Substitutions in a minibinder against an SRPBCC family protein

Target, an SRPBCC family protein from Bacteroidota (possibly a single domain of it): MNHAVIHITWIMLILAGCEHPSADQKKITTGTMTYPVKNISVSINRPADEVYQFASRAENFPKWVAFVRSISKQGDLWIGKTDQGDIQIKWPAPNAFGILDHEVTLANGQTVNNPMRVIANNKGCEFVFTLFWMPGRTQAEFEEDAKLVAADLQTLKETMERSE

Starting binder, 80 residues: DDGVDYTGLTGEQYEALAEKFVALLLKKGAEAALAPPLPQSIANADDEDLTRYLKYGFTMEELKEIRAFFKAYFEYLARQ

In silico complex, binder last:
Amino acid sequence: MNHAVIHITWIMLILAGCEHPSADQKKITTGTMTYPVKNISVSINRPADEVYQFASRAENFPKWVAFVRSISKQGDLWIGKTDQGDIQIKWPAPNAFGILDHEVTLANGQTVNNPMRVIANNKGCEFVFTLFWMPGRTQAEFEEDAKLVAADLQTLKETMERSE
Amino acid sequence: DDGVDYTGLTGEQYEALAEKFVALLLKKGAEAALAPPLPQSIANADDEDLTRYLKYGFTMEELKEIRAFFKAYFEYLARQ
Repeated sequence: MNHAVIHITWIMLILAGCEHPSADQKKITTGTMTYPVKNISVSINRPADEVYQFASRAENFPKWVAFVRSISKQGDLWIGKTDQGDIQIKWPAPNAFGILDHEVTLANGQTVNNPMRVIANNKGCEFVFTLFWMPGRTQAEFEEDAKLVAADLQTLKETMERSE
Repeated sequence: DDGVDYTGLTGEQYEALAEKFVALLLKKGAEAALAPPLPQSIANADDEDLTRYLKYGFTMEELKEIRAFFKAYFEYLARQ
């Protein structure tokens, strides 16, 4: 069995979310109103609105989001092609706040909200993604999800900074 | 010198002007088929950096006024 099959399996688990909490998830969420979370970010040496302009174009997703192979608009939604099936993306309207919060509907019909935004920091910016530990994910799966998000943000940073 | 002094306004005046300038940024972004400029990026820009926004159809005089407003506005917000 080659490594490509293993990666495809992990990608599906990362985006699927599960209706059956793991034992770890049940223990963590007892007595709280929140799922565990990681705020994952990178600092980019480009103006916030340049990064916002690039990232706010859903057509650019495949250039920095490894999971999405291609994207196209269908009515009011964006359709992302992945190795694990098509996803639907409800993309936010243009705004003056750098907000890129978007909703993804996975091939299994499950919807995931992804808080994401660009925050000015002096003449550069911070690009932030908030990753929730959703029901059905083990701790190892959640930590792998976080690594993949961090890698995508690093790709975005390198993409934006390369245009000197 | 950006020409217009936006310091010392009331909170109501700041919010009304912020709505006006944000609406202008959104309008210019839509007209250019681009994401709008972000207020904090304009506020933080020096004169050379402001030339980035000429592609939206602003003049430099307009950009200096917008920068002056958002600098004052963010300073006002920081003191609340």

The site on the target comprised a helical stretch (A48, D49, Y52, Q53, S56) preceded by P47, a loop running from P94 to G98, and strand residues V118 to A120, with K123 just beyond. All structures and outcomes described here were computed, with binding effects predicted from modelled interfaces rather than measured.

In the starting design, the binder's L34 to L38 loop lay across the target's helical stretch and loop. Binder helix 2 reached target A96, A120 and N122, while helix 3 met target P47, D49, E50 and K123. Each step was applied to the best design so far, called the reference, and compared with it.

Step 1. A18→S + Q40→F + Y53→W ranked worse than the starting design. In the binder, A18 of helix 1 had made no consistent target contact, Q40 of helix 2 had rested on target A120, and Y53 of helix 3 had hydrogen-bonded to target D49. The variant could not be placed reliably on the target, so the effects of the new serine and the larger aromatic rings could not be separated.

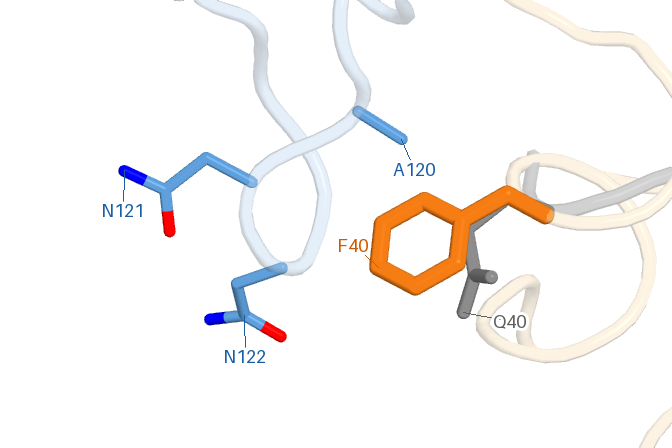
Q40→F near target A120, N121 and N122, overlaid on the reference pose, with the old side chain in gray, the new one in orange and target residues in blue. Each close-up shows one of several predicted models, with close polar atoms joined by dashes; the text goes by what most predictions agree on, which may be fewer bonds.

Step 2. With L26→F + L34→M + R52→H, the modelled interaction got weaker. L26 of helix 1 had touched target N95, and loop residue L34 had touched target Q53. R52 of helix 3 had lain against target P47 and formed salt bridges with target D49 and E50. Histidine is shorter and mostly uncharged, so it may have served that acidic patch poorly, but the variant's pose was uncertain and the leucine substitutions could also have been responsible.

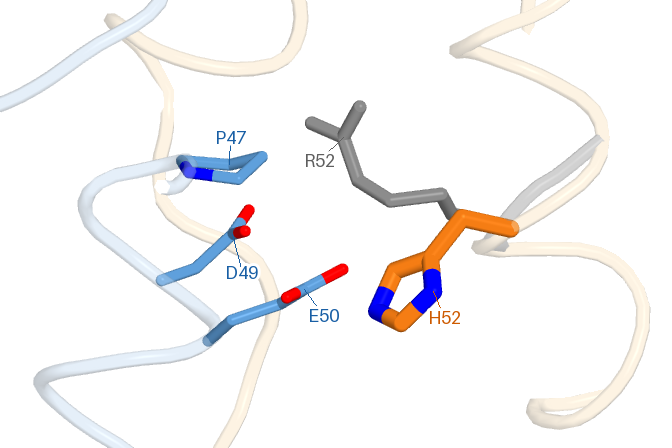
R52→H beside target P47, D49 and E50, overlaid on the reference pose.

Step 3. L34→G + A35→G + R52→K also ranked worse. The glycines removed side chains that had covered target Y52 and Q53, and would be expected to loosen the binder loop. Lysine kept the charge at position 52, though not arginine's broad hydrogen-bonding group. No dependable pose emerged to distinguish these explanations.

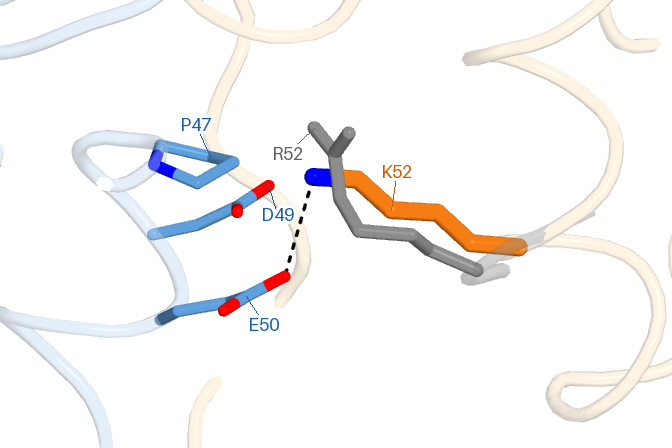
R52→K with target P47, D49 and E50.

Step 4. A35→R + L38→F + N44→F weakened the modelled interaction and left the binding geometry unresolved. Loop residue L38 had nestled among target A48, D49, Y52, A96 and G98, with its backbone hydrogen-bonded to target D49. A35 had sat against target Y52 and Q53, and the side chain of N44 in helix 2 had bonded to the backbone of target N122. Crowding in the loop was a plausible cause, as was phenylalanine's inability to replace the asparagine's hydrogen bond.

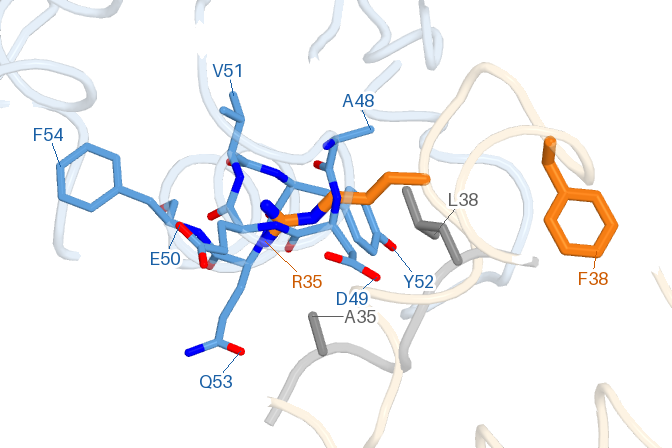
L38→F and A35→R along target A48 to F54, overlaid on the reference pose.

Step 5. P39→T on its own ranked worse. The proline, at the start of helix 2, had rested on target A96. Threonine offers a hydroxyl and a backbone NH that proline lacks, but gives up the ring's rigidity. In this background it yielded no trustworthy pose, and the contacts did not explain the decline.

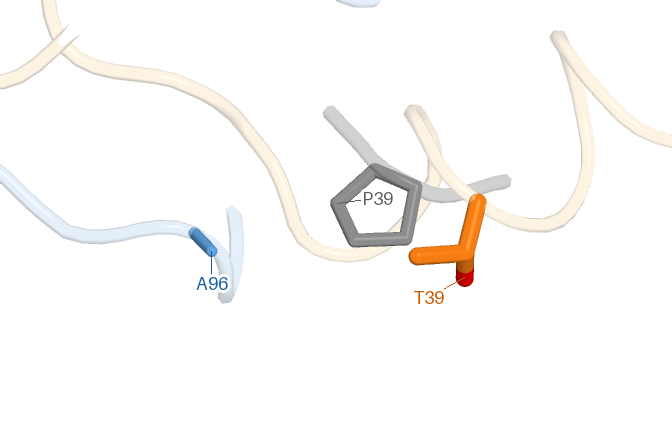
P39→T next to target A96.

Step 6. The single substitution Q40→F gave a weaker modelled interaction. It replaced the polar side chain lying on target A120 with a hydrophobic ring, which might have suited a nonpolar neighbor, yet the binder found no well-defined position. The starting design therefore remained the reference.

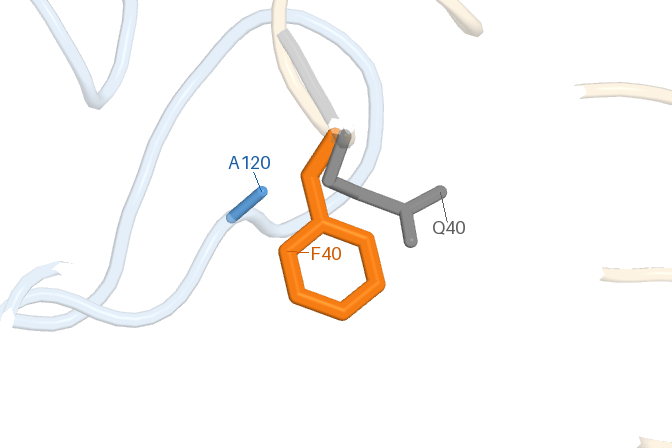
Q40→F next to target A120, overlaid on the reference pose.

Step 7. P39→T + Q40→F + Y53→W ranked far better and became the reference. Where proline had only touched target A96, T39 hydrogen-bonded to the A96 backbone through both its own backbone and its hydroxyl, and also contacted target F97. F40 extended beyond target A120 to F97 and I119, covering a hydrophobic patch. W53, whose ring NH is a hydrogen-bond donor, kept the bond and the packing that tyrosine had made with target D49. Elsewhere, binder V22 gained contact with target F97 and binder L25 with target A96. Binder P36 exchanged target Y52 for P94, and binder S41 lost its packing and its bond to the backbone of target D49.

P39→T and Q40→F had each ranked worse alone, and Q40→F + Y53→W had done so alongside A18→S. The gain thus belonged to the combination, perhaps because anchoring T39 on the target loop positioned the neighboring ring against F97. Y53→W was never tested alone, so its share was unknown.

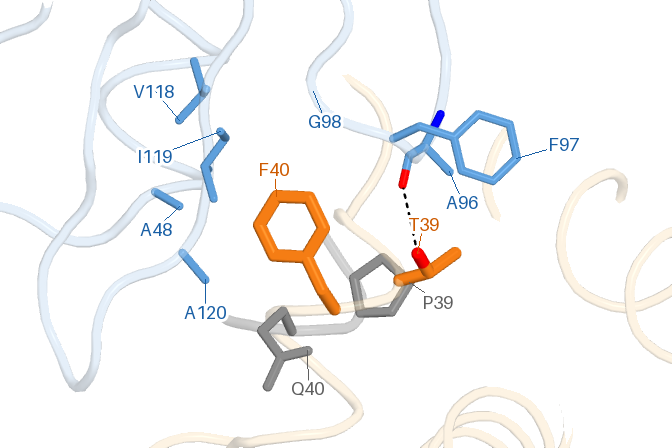
Q40→F and P39→T with target A96, F97, G98 and V118 to A120.

Step 8. L24→R made the modelled interaction much weaker, with no reliable pose. This helix 1 leucine had no lasting contact with the target, so the interface did not account for the result. A charged side chain may have disturbed the binder's own packing.

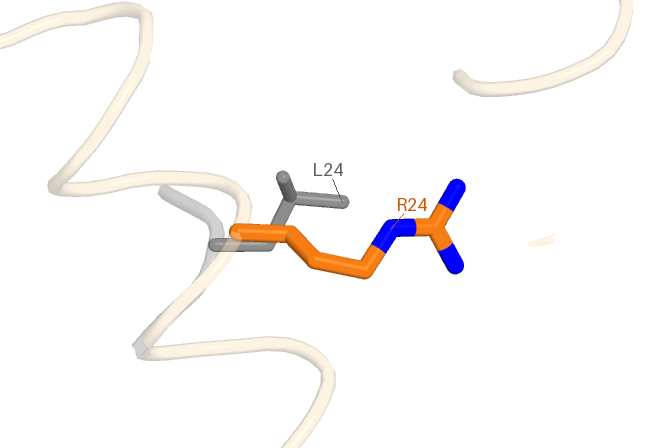
L24→R, with no target residue close enough to be drawn.

Step 9. P36→M + P37→W + F40→L ranked far worse. In the binder loop, P36 had lain on target P94 and N95, while P37 had only grazed target D49 and A96. Replacing both prolines probably made the loop more flexible, and leucine offered target F97, I119 and A120 a smaller, nonaromatic surface. The variant did not settle into a clear pose, and no single substitution could be blamed.

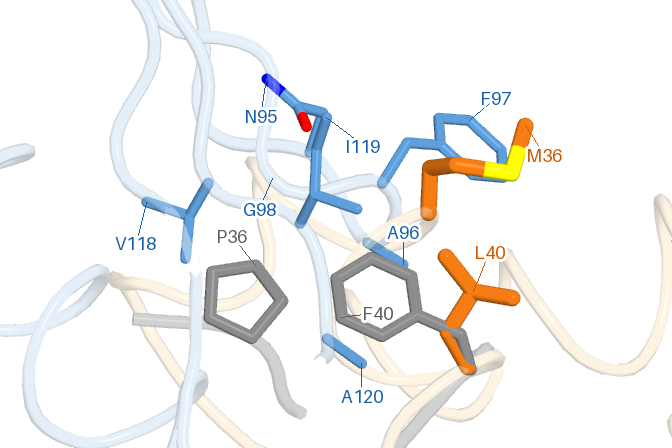
F40→L and P36→M near target N95 to G98 and V118 to A120, overlaid on the reference pose.

Step 10. After D46→R, the modelled interaction was much weaker. The aspartate, in the loop before helix 3, had formed a salt bridge with target K123. Arginine would put a positive charge beside that lysine, and the switch from attraction to repulsion may explain why a credible pose was lost.

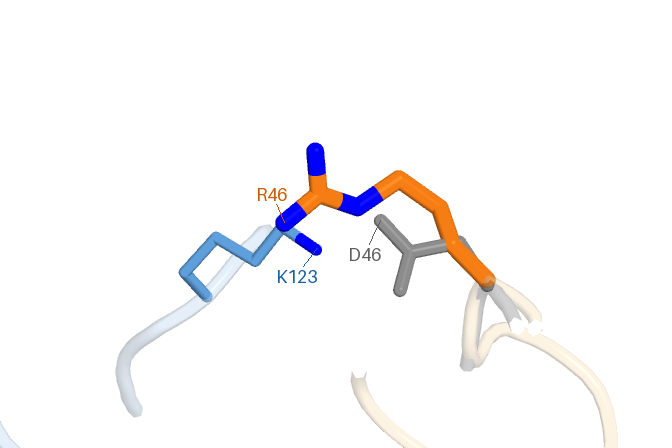
D46→R beside target K123, overlaid on the reference pose.

Step 11. L25→E ranked far worse. L25 of helix 1 had packed against target A96, whose methyl side chain offers nothing to compensate a carboxylate. The variant's placement was uncertain, but the result was consistent with a need for nonpolar contact here.

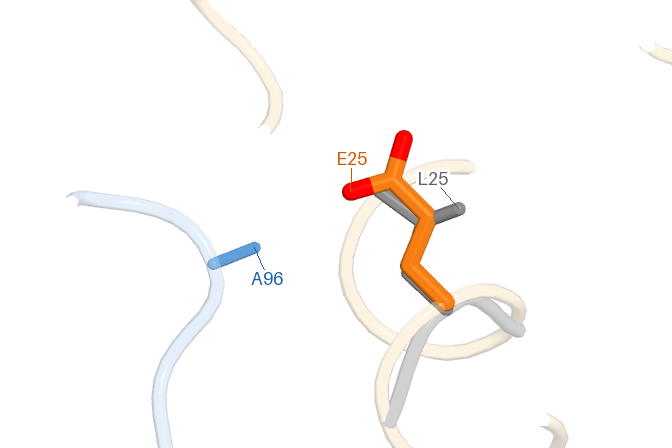
L25→E next to target A96.

Step 12. L25→V likewise weakened the modelled interaction greatly, again without a defined pose. Hydrophobicity alone was therefore not enough. Valine is shorter than leucine and less favorable in a helix, so it may have fallen short of target A96 or unsettled helix 1. Together, both substitutions suggested that leucine's shape mattered as well as its nonpolar character.

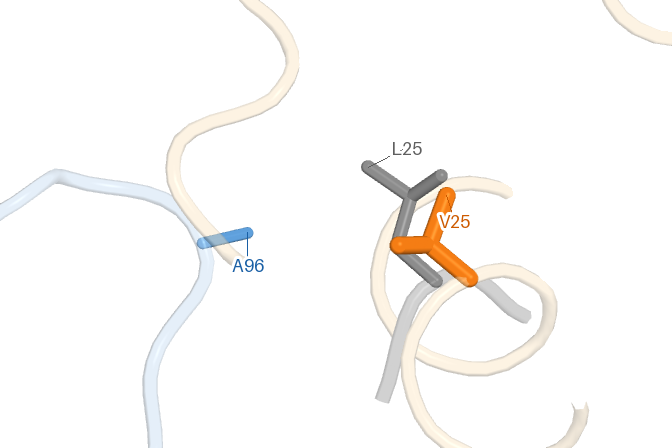
L25→V next to target A96, overlaid on the reference pose.

Step 13. The ranking was far worse for L38→V, which could not be positioned with confidence. L38 had bridged the target's helix (A48, D49, Y52) and loop (A96, G98). Valine could in principle keep the backbone hydrogen bond to target D49, but probably filled this hollow less completely. The larger phenylalanine had also fared poorly in step 4, although in the company of other substitutions.

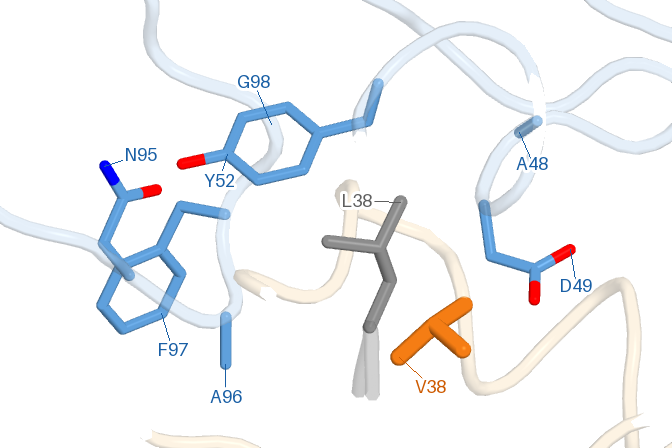
L38→V among target A48, D49, Y52 and N95 to G98.

Step 14. F40→M produced a much weaker modelled interaction and no stable placement. Methionine is hydrophobic but flexible, and lacks the flat face that phenylalanine had presented to target F97, I119 and A120. This result, in line with the leucine variant of step 9, suggested that an aromatic ring suited the patch once T39 and W53 were present.

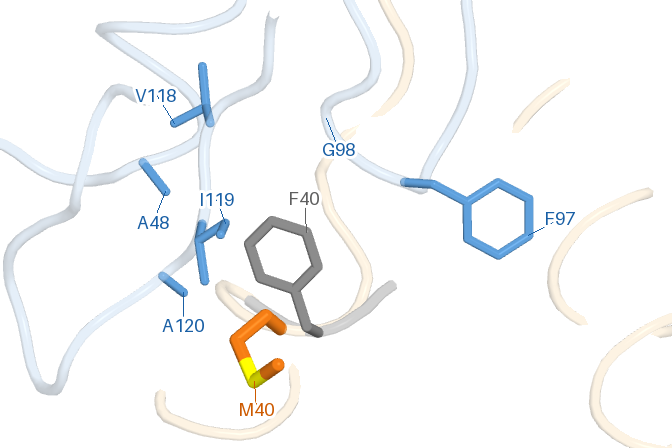
F40→M with target F97, G98 and V118 to A120.

Step 15. A35→S + T39→V + D46→W ranked far worse. A35 had contacted target Y52 and Q53, with a backbone hydrogen bond to the latter, and serine made this position more polar. Valine kept threonine's shape but lacked the hydroxyl that had bonded to target A96, while tryptophan could not form the salt bridge with target K123. Any of these changes could have contributed, and the pose was too uncertain to tell.

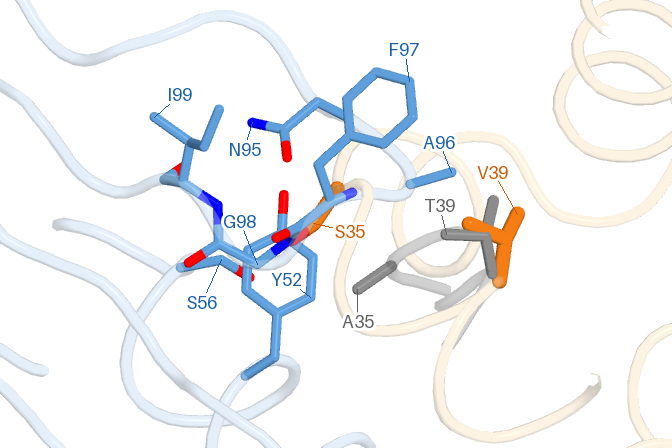
A35→S and T39→V near target Y52, S56 and N95 to I99, overlaid on the reference pose.

Step 16. A33→G strengthened the modelled interaction and was carried forward. Neither residue at this binder loop position made persistent contact with the target, and the only contact change noted was that binder F40 no longer touched target I119. The contacts thus did not explain the gain. Glycine may have let the backbone turn more easily into the L34 to L38 segment.

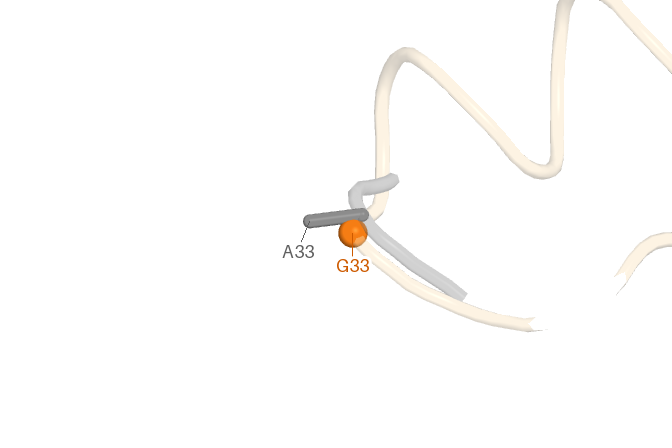
A33→G, with no target residue close enough to be drawn.

The best design overall was that of step 16, carrying A33→G + P39→T + Q40→F + Y53→W. It ranked far better than the starting design, and its interface was predicted with confidence.

Final binder: DDGVDYTGLTGEQYEALAEKFVALLLKKGAEAGLAPPLTFSIANADDEDLTRWLKYGFTMEELKEIRAFFKAYFEYLARQ

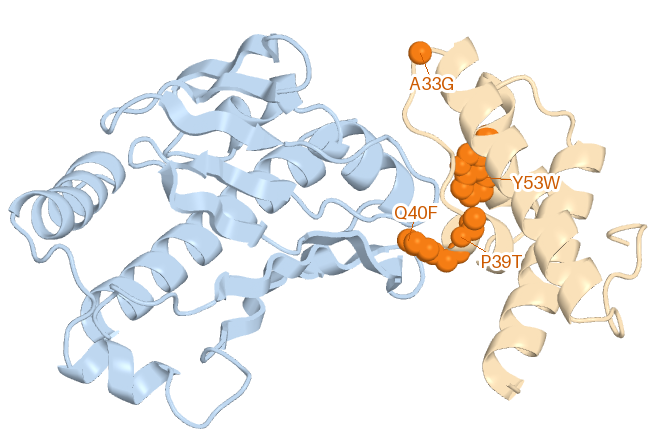
The whole final complex, with the target in pale blue, the binder in pale orange and side chains that differ from the start as orange spheres.

For this target, the predictions favored an interface centered on binder positions 38 to 40. Leucine at 38 filled the hollow between the target's helix and loop, threonine at 39 hydrogen-bonded to the backbone of target A96, and phenylalanine at 40 covered target F97 and A120. The last two were favored when introduced together with tryptophan at 53, and not singly. Around this center, the preferred binder placed nonpolar V22, L26, L34, A35 and P36 against target F97, N95, Q53, Y52 and P94. It offered hydrogen bonds to target D49 from S41, W53 and the L38 backbone, and met target K123 with its own acidic D46 and D49. Binder R52 rested on target P47, and glycine was preferred to alanine at 33.

The predictions disfavored a positive charge at binder position 46, valine at 38, methionine at 40, glutamate or valine at 25, and arginine at 24, even though that position had no steady target contact. Replacements of the loop prolines, L34, A35 or R52 were tried only in combinations, all of which ranked worse, so the case for keeping each of those residues was less direct.